Reshaping a minibinder for a Catovirus hydrolase

A phenylalanine on a surface loop stands out at this site, with several side chains of one binder helix gathered around its ring. It belongs to the target, an alpha/beta hydrolase fold protein from Catovirus with a serine hydrolase FSH domain. None of the binders here has been made or assayed, so every structure and outcome is a prediction.

Target sequence: MKILCIHGFRSSGDILCKSLDSLQKKLKKDNIYFDCITSPTHYIKTNDETSDFQDNKYYQWWSTSRENLFYERTYDSIYESIEYIYNMYQNDNYDGILGYSQGSVLTQIILYLQEHSNLFEQKYHKFKFNFKFGILACTFNITDNVLKDIYSHKLSVPILNIYGSNDELVPFEISKSFSDKCINIMNFEHRGKHYVPTTLDMKNILISFVQKVKGATEKIENIKI

Starting binder, 63 residues: MNKKEFRKALIKMAKRSKNKSEFMKEFRKLYKEFKKDPDGGITPEELKEVFSGAIDFIFQIED

Structure prediction before any mutation:
Amino acid sequence: MKILCIHGFRSSGDILCKSLDSLQKKLKKDNIYFDCITSPTHYIKTNDETSDFQDNKYYQWWSTSRENLFYERTYDSIYESIEYIYNMYQNDNYDGILGYSQGSVLTQIILYLQEHSNLFEQKYHKFKFNFKFGILACTFNITDNVLKDIYSHKLSVPILNIYGSNDELVPFEISKSFSDKCINIMNFEHRGKHYVPTTLDMKNILISFVQKVKGATEKIENIKI
Amino acid sequence: MNKKEFRKALIKMAKRSKNKSEFMKEFRKLYKEFKKDPDGGITPEELKEVFSGAIDFIFQIED
Repeated sequence: MKILCIHGFRSSGDILCKSLDSLQKKLKKDNIYFDCITSPTHYIKTNDETSDFQDNKYYQWWSTSRENLFYERTYDSIYESIEYIYNMYQNDNYDGILGYSQGSVLTQIILYLQEHSNLFEQKYHKFKFNFKFGILACTFNITDNVLKDIYSHKLSVPILNIYGSNDELVPFEISKSFSDKCINIMNFEHRGKHYVPTTLDMKNILISFVQKVKGATEKIENIKI
Repeated sequence: MNKKEFRKALIKMAKRSKNKSEFMKEFRKLYKEFKKDPDGGITPEELKEVFSGAIDFIFQIED
């Protein structure tokens, strides 16, 4: 089972997968693998004389301006980000998707596009995702002025929703509230902060979640056969 | 509280906050106040949206 992993703001696929190394080691005998991708969009420092040069160590999926604090938000580069992930999705066999922080919000958008493509502009309809499950870590709401309207519908794909009760950046109440958008959700609240936990509890929850997804698929195939 | 009043309060917090941790501490206090107000000129869904907007903003504050 291979999971496509989406990093956060000012990060990279290498940084995310390094943070998952001890969890990945605990999961190898369970045939669960993380494959972390890096956004094609470099992080650009605002208000810096060097802003003409991209920071080639860090990446982002979109940015927002300081002036658009609560209204008129637009996720710059969101189409290109989805297109890039779709190209990676087509080149391999992914069973699930995992998003961390900003990457978890992008994962929400992708799963909504998968289930409710009619809510999206026509240009997105060529992106045909079929993930069997989603994992969200430290998630928060879509704030793009157009994309946020997809919340009129719920996701039915199995979701594992991970958040820390002591998260100083994303309050756990916000991450927990995403369960209101989901028909089939498993929540995992840990006592940590803004990270994907790599503890034994996290391994056990992930294995339990994946087994539940596999069990549902096998029952459907047995009925049809 | 209406969205304009809440936005003004958050902009004020952002201007006076020295770092992400201070901003989020003050924001959590404000969120608890709105959570207690059942009348609210703001719906629970609108409050989550405003909170998520603040999180997007906090990414731009350097430590």

The binder's third helix makes most of the contacts, with the first two helping at the edges. Each mutant is built on the running best and compared with it. Edited residues always belong to the binder, and the partners they touch belong to the target.

1. Arg7 to Gln and Asp56 to Glu. Arg7 rests against Tyr71, and Asp56 hydrogen-bonds to Thr143. The mutant ranks higher and becomes the running best. Gln7 only grazes the target, but Glu56 hydrogen-bonds to Trp62, Tyr75 and Thr143 and lies against Tyr75 and Phe140. Its extra methylene probably brings the carboxylate within reach of more donors, though the edits are not separated.

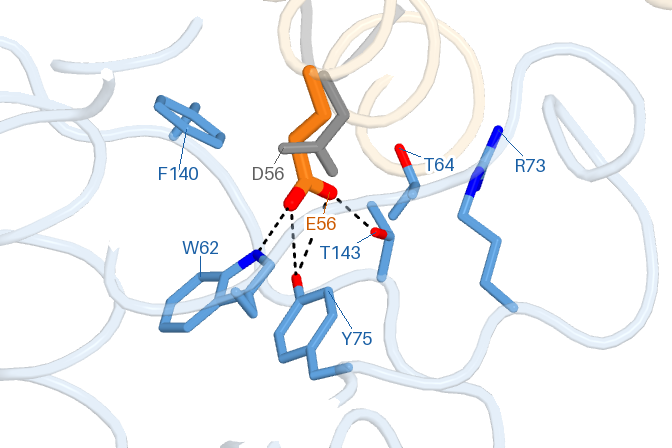
Asp56 to Glu near target Trp62, Tyr75 and Thr143, with the old side chain gray, the new one orange and target residues blue. The close-ups each come from a single predicted structure, whose polar contacts are dashed; only those that persist from model to model count as bonds in the text.

2. Ala14 to Gln and Val50 to Tyr. The old residues just brush Leu69 and Phe70, respectively. The ranking stays about level, and neither edit is kept. Gln14 now packs against Leu69 and Tyr50 against Phe70, but binder Ile11 and Met24 lose contacts, perhaps cancelling the gain.

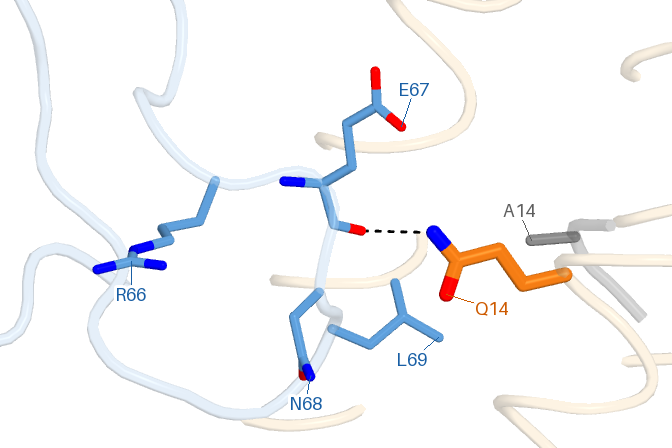
Ala14 to Gln beside target Arg66, Asn68 and Leu69.

3. Met24 to Ile. The methionine, on the second helix, leans on Leu169. This edit is expected to make little difference and is set aside. Ile24 touches Glu168, Leu169 and Pro171, so either hydrophobic side chain seems adequate here.

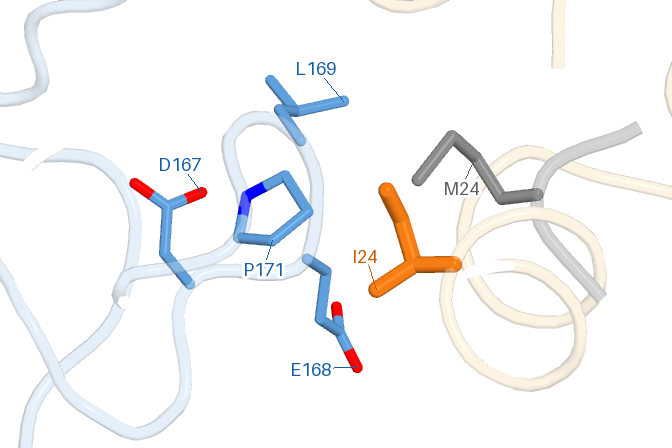
Met24 to Ile with target Glu168, Leu169 and Pro171.

4. Ile55 to Asn and Glu56 to Leu. Ile55 covers Phe140, Val170 and Pro171, while Glu56 bonds to Trp62, Tyr75 and Thr143. The mutant ranks far lower and is discarded. No reliable bound arrangement emerges. Placing an amide on a hydrophobic patch and a hydrocarbon among hydrogen-bond donors plausibly mismatches both positions.

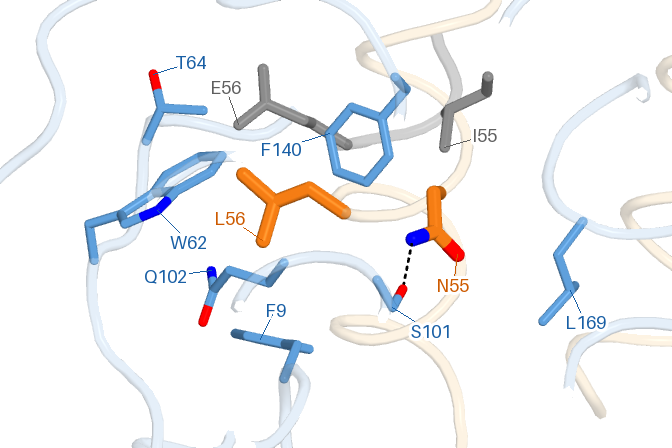
Ile55 to Asn and Glu56 to Leu, with target Phe9, Trp62, Phe140 and Leu169.

5. Arg28 to Asn and Ser52 to Val. Arg28 hardly reaches Glu168; Ser52 sits against Phe140 and Asn141 and hydrogen-bonds to the Asn141 backbone. Together the edits are expected to hurt, so both are dropped. Asn28 finds no lasting partner. Val52 still packs, adding Thr143, but has no hydroxyl for the backbone bond. That loss is a likely cause, although binder Glu45 also loses its salt bridge to Lys181.

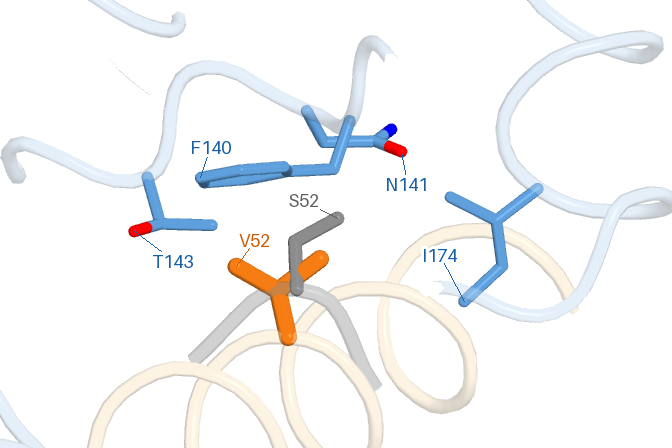
Ser52 to Val among target Phe140, Asn141 and Thr143.

6. Glu56 to Lys. The glutamate's bonding partners are again Trp62, Tyr75 and Thr143. On its own, this edit ranks far lower and is rejected. The binder can no longer be placed with confidence. Lysine cannot accept hydrogen bonds as a carboxylate does, and its positive charge would sit near target Arg73, which probably explains the drop.

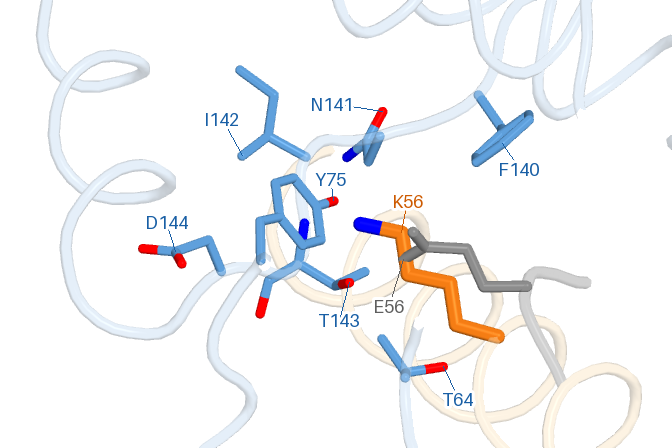
Glu56 to Lys, laid onto the earlier design's pose, with target Tyr75, Phe140 and Thr143.

7. Ser52 to Tyr and Glu56 to Met. Ser52 bonds to the Asn141 backbone, and Glu56, one turn along, joins it against Phe140. A far lower ranking leaves the running best unchanged. With no trustworthy model of the complex, the reason is a guess: tyrosine may be too bulky for the serine's place, and methionine offers length without the carboxylate.

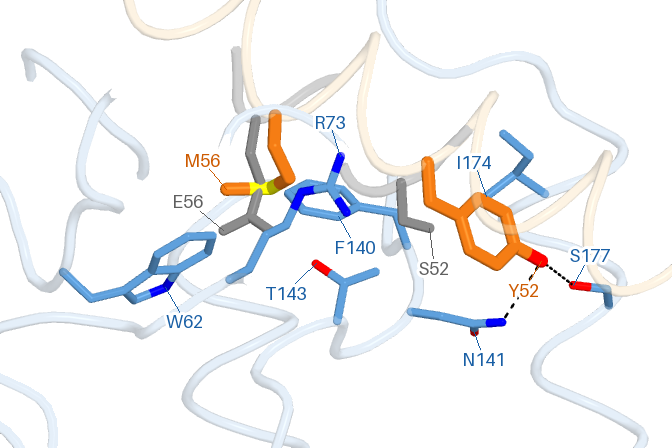
Ser52 to Tyr and Glu56 to Met, with target Trp62, Phe140, Asn141 and Thr143.

8. Met24 to Gln and Glu56 to Asn. Met24 contacts Leu169, and Glu56 links Trp62, Tyr75 and Thr143. This pair ranks lower and is not kept. Gln24 merely skims Glu168 and Leu169, while Asn56 bonds only to Thr143, as the original aspartate did. Polarity without reach seems insufficient at position 56, though the lost packing at 24 may contribute.

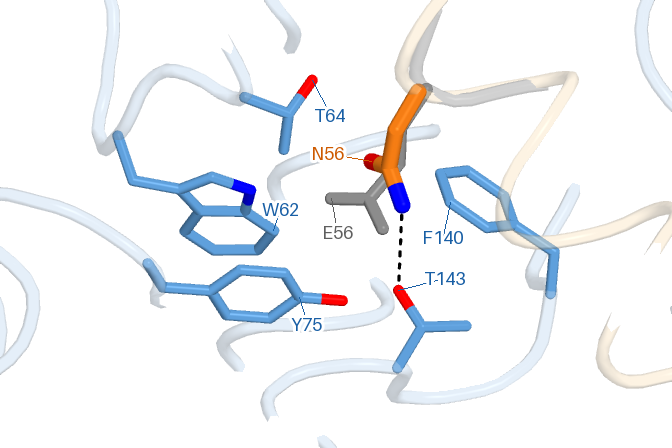
Glu56 to Asn near target Trp62, Tyr75 and Thr143.

9. Lys48 to Ile and Glu62 to Gln. Lys48 touches Ser177 and pairs with Asp180, but lies near the like-charged Lys181. Binder Glu62 forms a salt bridge with Arg10, hydrogen-bonds to Tyr43 and rests on Lys45. The ranking hardly moves, and the running best stands. Ile48 nestles against Asn141, Ile174 and Ser177, whereas Gln62 makes no consistent contact. A gain at one position may offset a loss at the other.

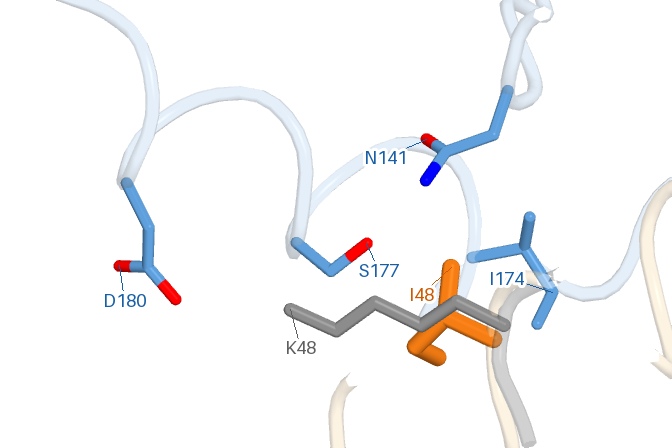
Lys48 to Ile with target Asn141, Ile174, Ser177 and Asp180.

10. Leu10 to Lys and Glu45 to Lys. Leu10 lies on Phe70, and Glu45 forms a salt bridge with Lys181. The combination is expected to hurt and is abandoned. Neither lysine engages the target steadily. One gives up hydrophobic packing and the other turns an attraction into a likely repulsion; either could be responsible.

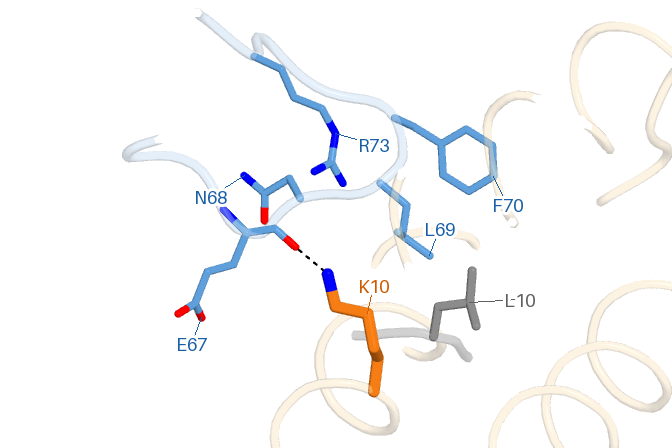
Leu10 to Lys near target Leu69, Phe70 and Arg73.

11. Phe59 to Met. The ring sits among Phe9, Phe140 and Leu169. With this single edit the mutant ranks higher and takes over as the running best. Met59 keeps the same partners, while binder Ile55 gains contact with Leu169 and Glu56 with Arg73. A flexible chain may fit this hydrophobic pocket more easily than a rigid ring, letting its neighbours settle.

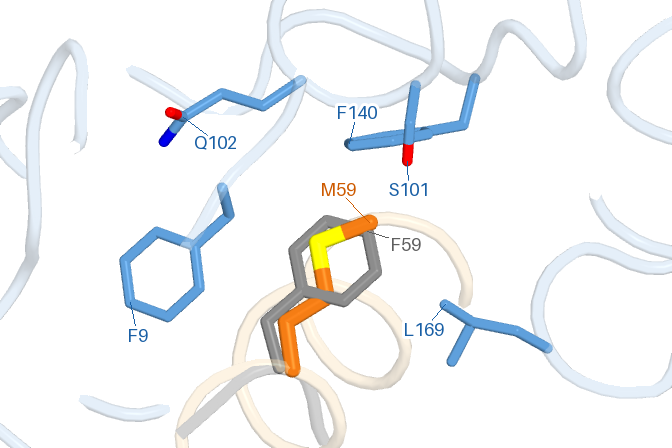
Phe59 to Met among target Phe9, Ser101, Phe140 and Leu169.

12. Phe27 to Arg and Lys48 to Val. Phe27 rests on Pro171; Lys48 touches Ser177 and sits between Asp180 and Lys181. These edits are expected to help, and both are carried forward. Arg27 retains the proline contact and donates hydrogen bonds to the backbone of Glu168 and Leu169. Val48 packs against Asn141 and Ile174, giving up the salt bridge to Asp180 but escaping the nearby positive charge. Both changes look favorable, and their shares are unknown.

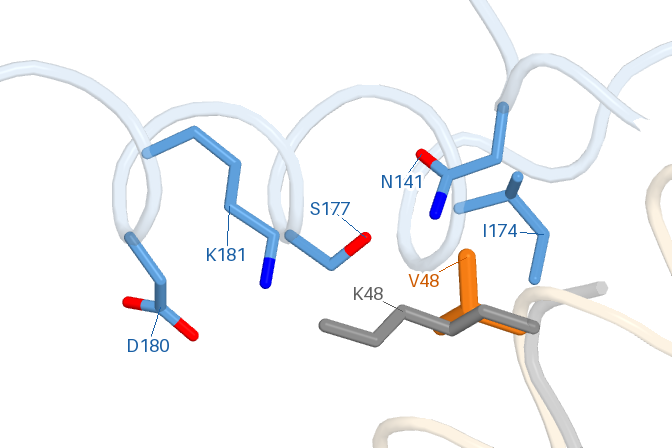
Lys48 to Val with target Asn141, Ile174, Asp180 and Lys181.

13. Phe57 to Tyr and Gln60 to Lys. Phe57 lies across Leu69 and Phe70. Gln60 touches Phe9 and hydrogen-bonds to Thr64, and its backbone bonds to Arg66. The mutant ranks about the same and is passed over. Tyr57 keeps the ring's partners. Lys60 holds on to Phe9 and the Thr64 backbone and trades the other bonds for one to Ser63, apparently an even exchange.

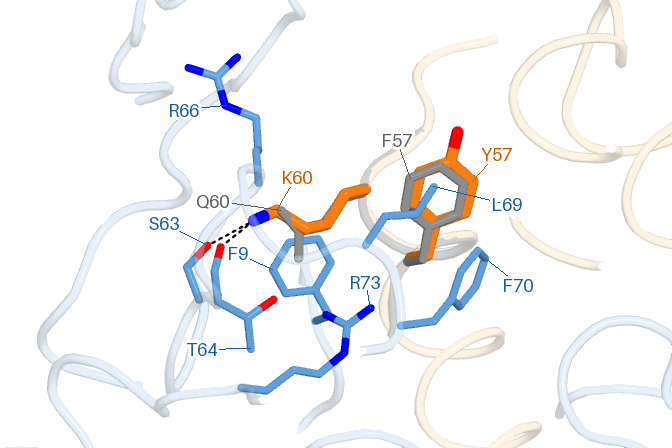
Phe57 to Tyr and Gln60 to Lys, with target Phe9, Ser63, Thr64, Leu69 and Phe70.

14. Ile11 to Thr and Gly53 to Ile. Ile11 contacts Phe70 and Tyr71, while Gly53 offers only a backbone hydrogen bond to Arg73. The result ranks higher, making it the new running best. Thr11 is almost out of contact, but Ile53 packs against Leu69, Phe70, Arg73 and Thr143, and binder Glu56 gains a salt bridge to Arg73. Filling the space over the glycine is the likelier cause, though it is not tested alone.

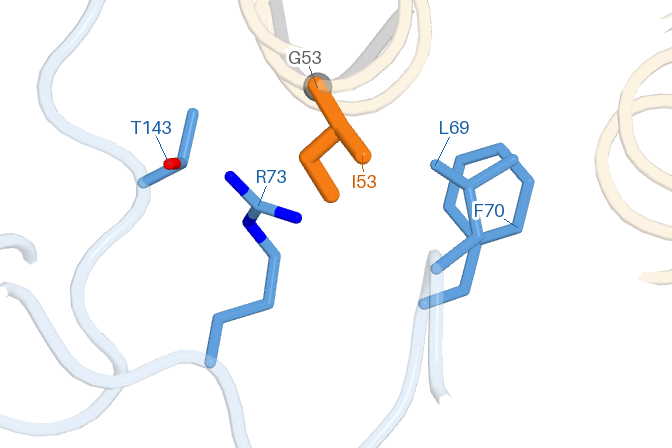
Gly53 to Ile among target Leu69, Phe70, Arg73 and Thr143.

15. Val50 to Ile and Gln60 to Lys. Val50 now leans on Phe70, and Gln60 contacts Phe9, Thr64 and Arg66. No real change in binding is predicted, so neither edit stays. Ile50 meets the same ring, and Lys60 again touches Phe9 and bonds to Ser63. Both positions seem to tolerate some variety.

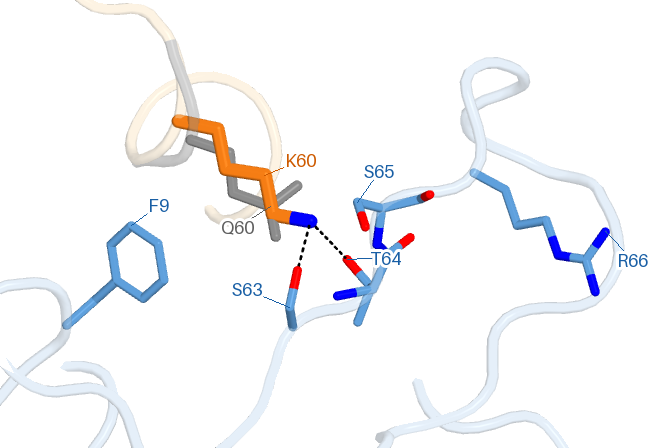
Gln60 to Lys beside target Phe9, Ser63 and Thr64.

16. Arg27 to Phe and Glu45 to Tyr. Arg27 bonds to the backbone of Glu168 and Leu169 and covers Pro171; Glu45 pairs with Lys181. This mutant ranks lower and goes no further. Phe27 retains only the proline contact, and Tyr45 scarcely reaches Lys181. The lost polar interactions probably account for the decline, which new contacts from binder Arg28 and Tyr31 do not make up for.

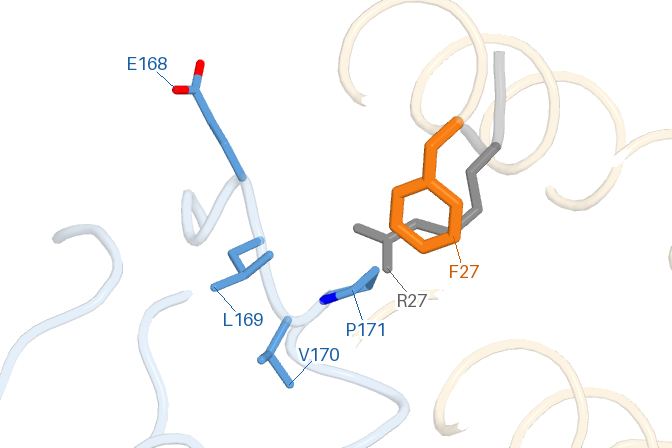
Arg27 to Phe with target Glu168, Leu169 and Pro171.

17. Phe57 to Tyr. In the running best, this ring packs against Arg66 and Leu69. The edit leaves the ranking essentially unchanged and is not adopted. Tyr57 touches Leu69, and its hydroxyl finds no hydrogen-bond partner on the target, so it appears to add nothing.

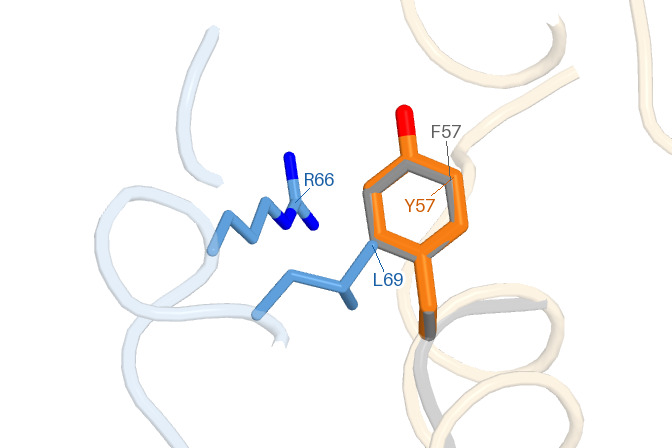
Phe57 to Tyr beside target Arg66 and Leu69.

The overall best is mutant 14, which ranks far higher than the start and has a confidently predicted interface. It carries Arg7 to Gln, Ile11 to Thr, Phe27 to Arg, Lys48 to Val, Gly53 to Ile, Asp56 to Glu and Phe59 to Met.

Final binder: MNKKEFQKALTKMAKRSKNKSEFMKERRKLYKEFKKDPDGGITPEELVEVFSIAIEFIMQIED

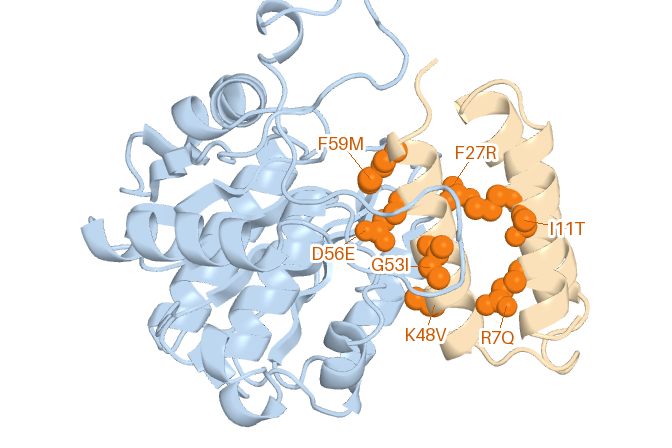
The final complex, with the target pale blue, the binder pale orange and side chains that differ from the start as orange spheres.

Above all, the predictions favor glutamate at binder position 56, long enough to reach target Trp62, Tyr75 and Thr143 and charged to pair with Arg73. Around target Phe140 they favor a small hydrogen-bonding serine at 52, hydrophobic isoleucine at 55 and flexible methionine at 59. On the evidence of paired edits, they also favor branched hydrophobic residues at 48 and 53, arginine at 27 for the target backbone at Glu168 and Leu169, glutamate at 45 opposite Lys181, and leucine at 10 against Phe70. Binder positions 50, 57 and 60 accept the alternatives tried without gain, and 24 takes methionine or isoleucine.

The clearest thing to avoid is a positive charge at binder position 56. Mutants with a short or nonpolar residue there, a polar one at 55, a larger one at 52 or no acid at 45 also rank lower, although each carries another edit that may share the blame.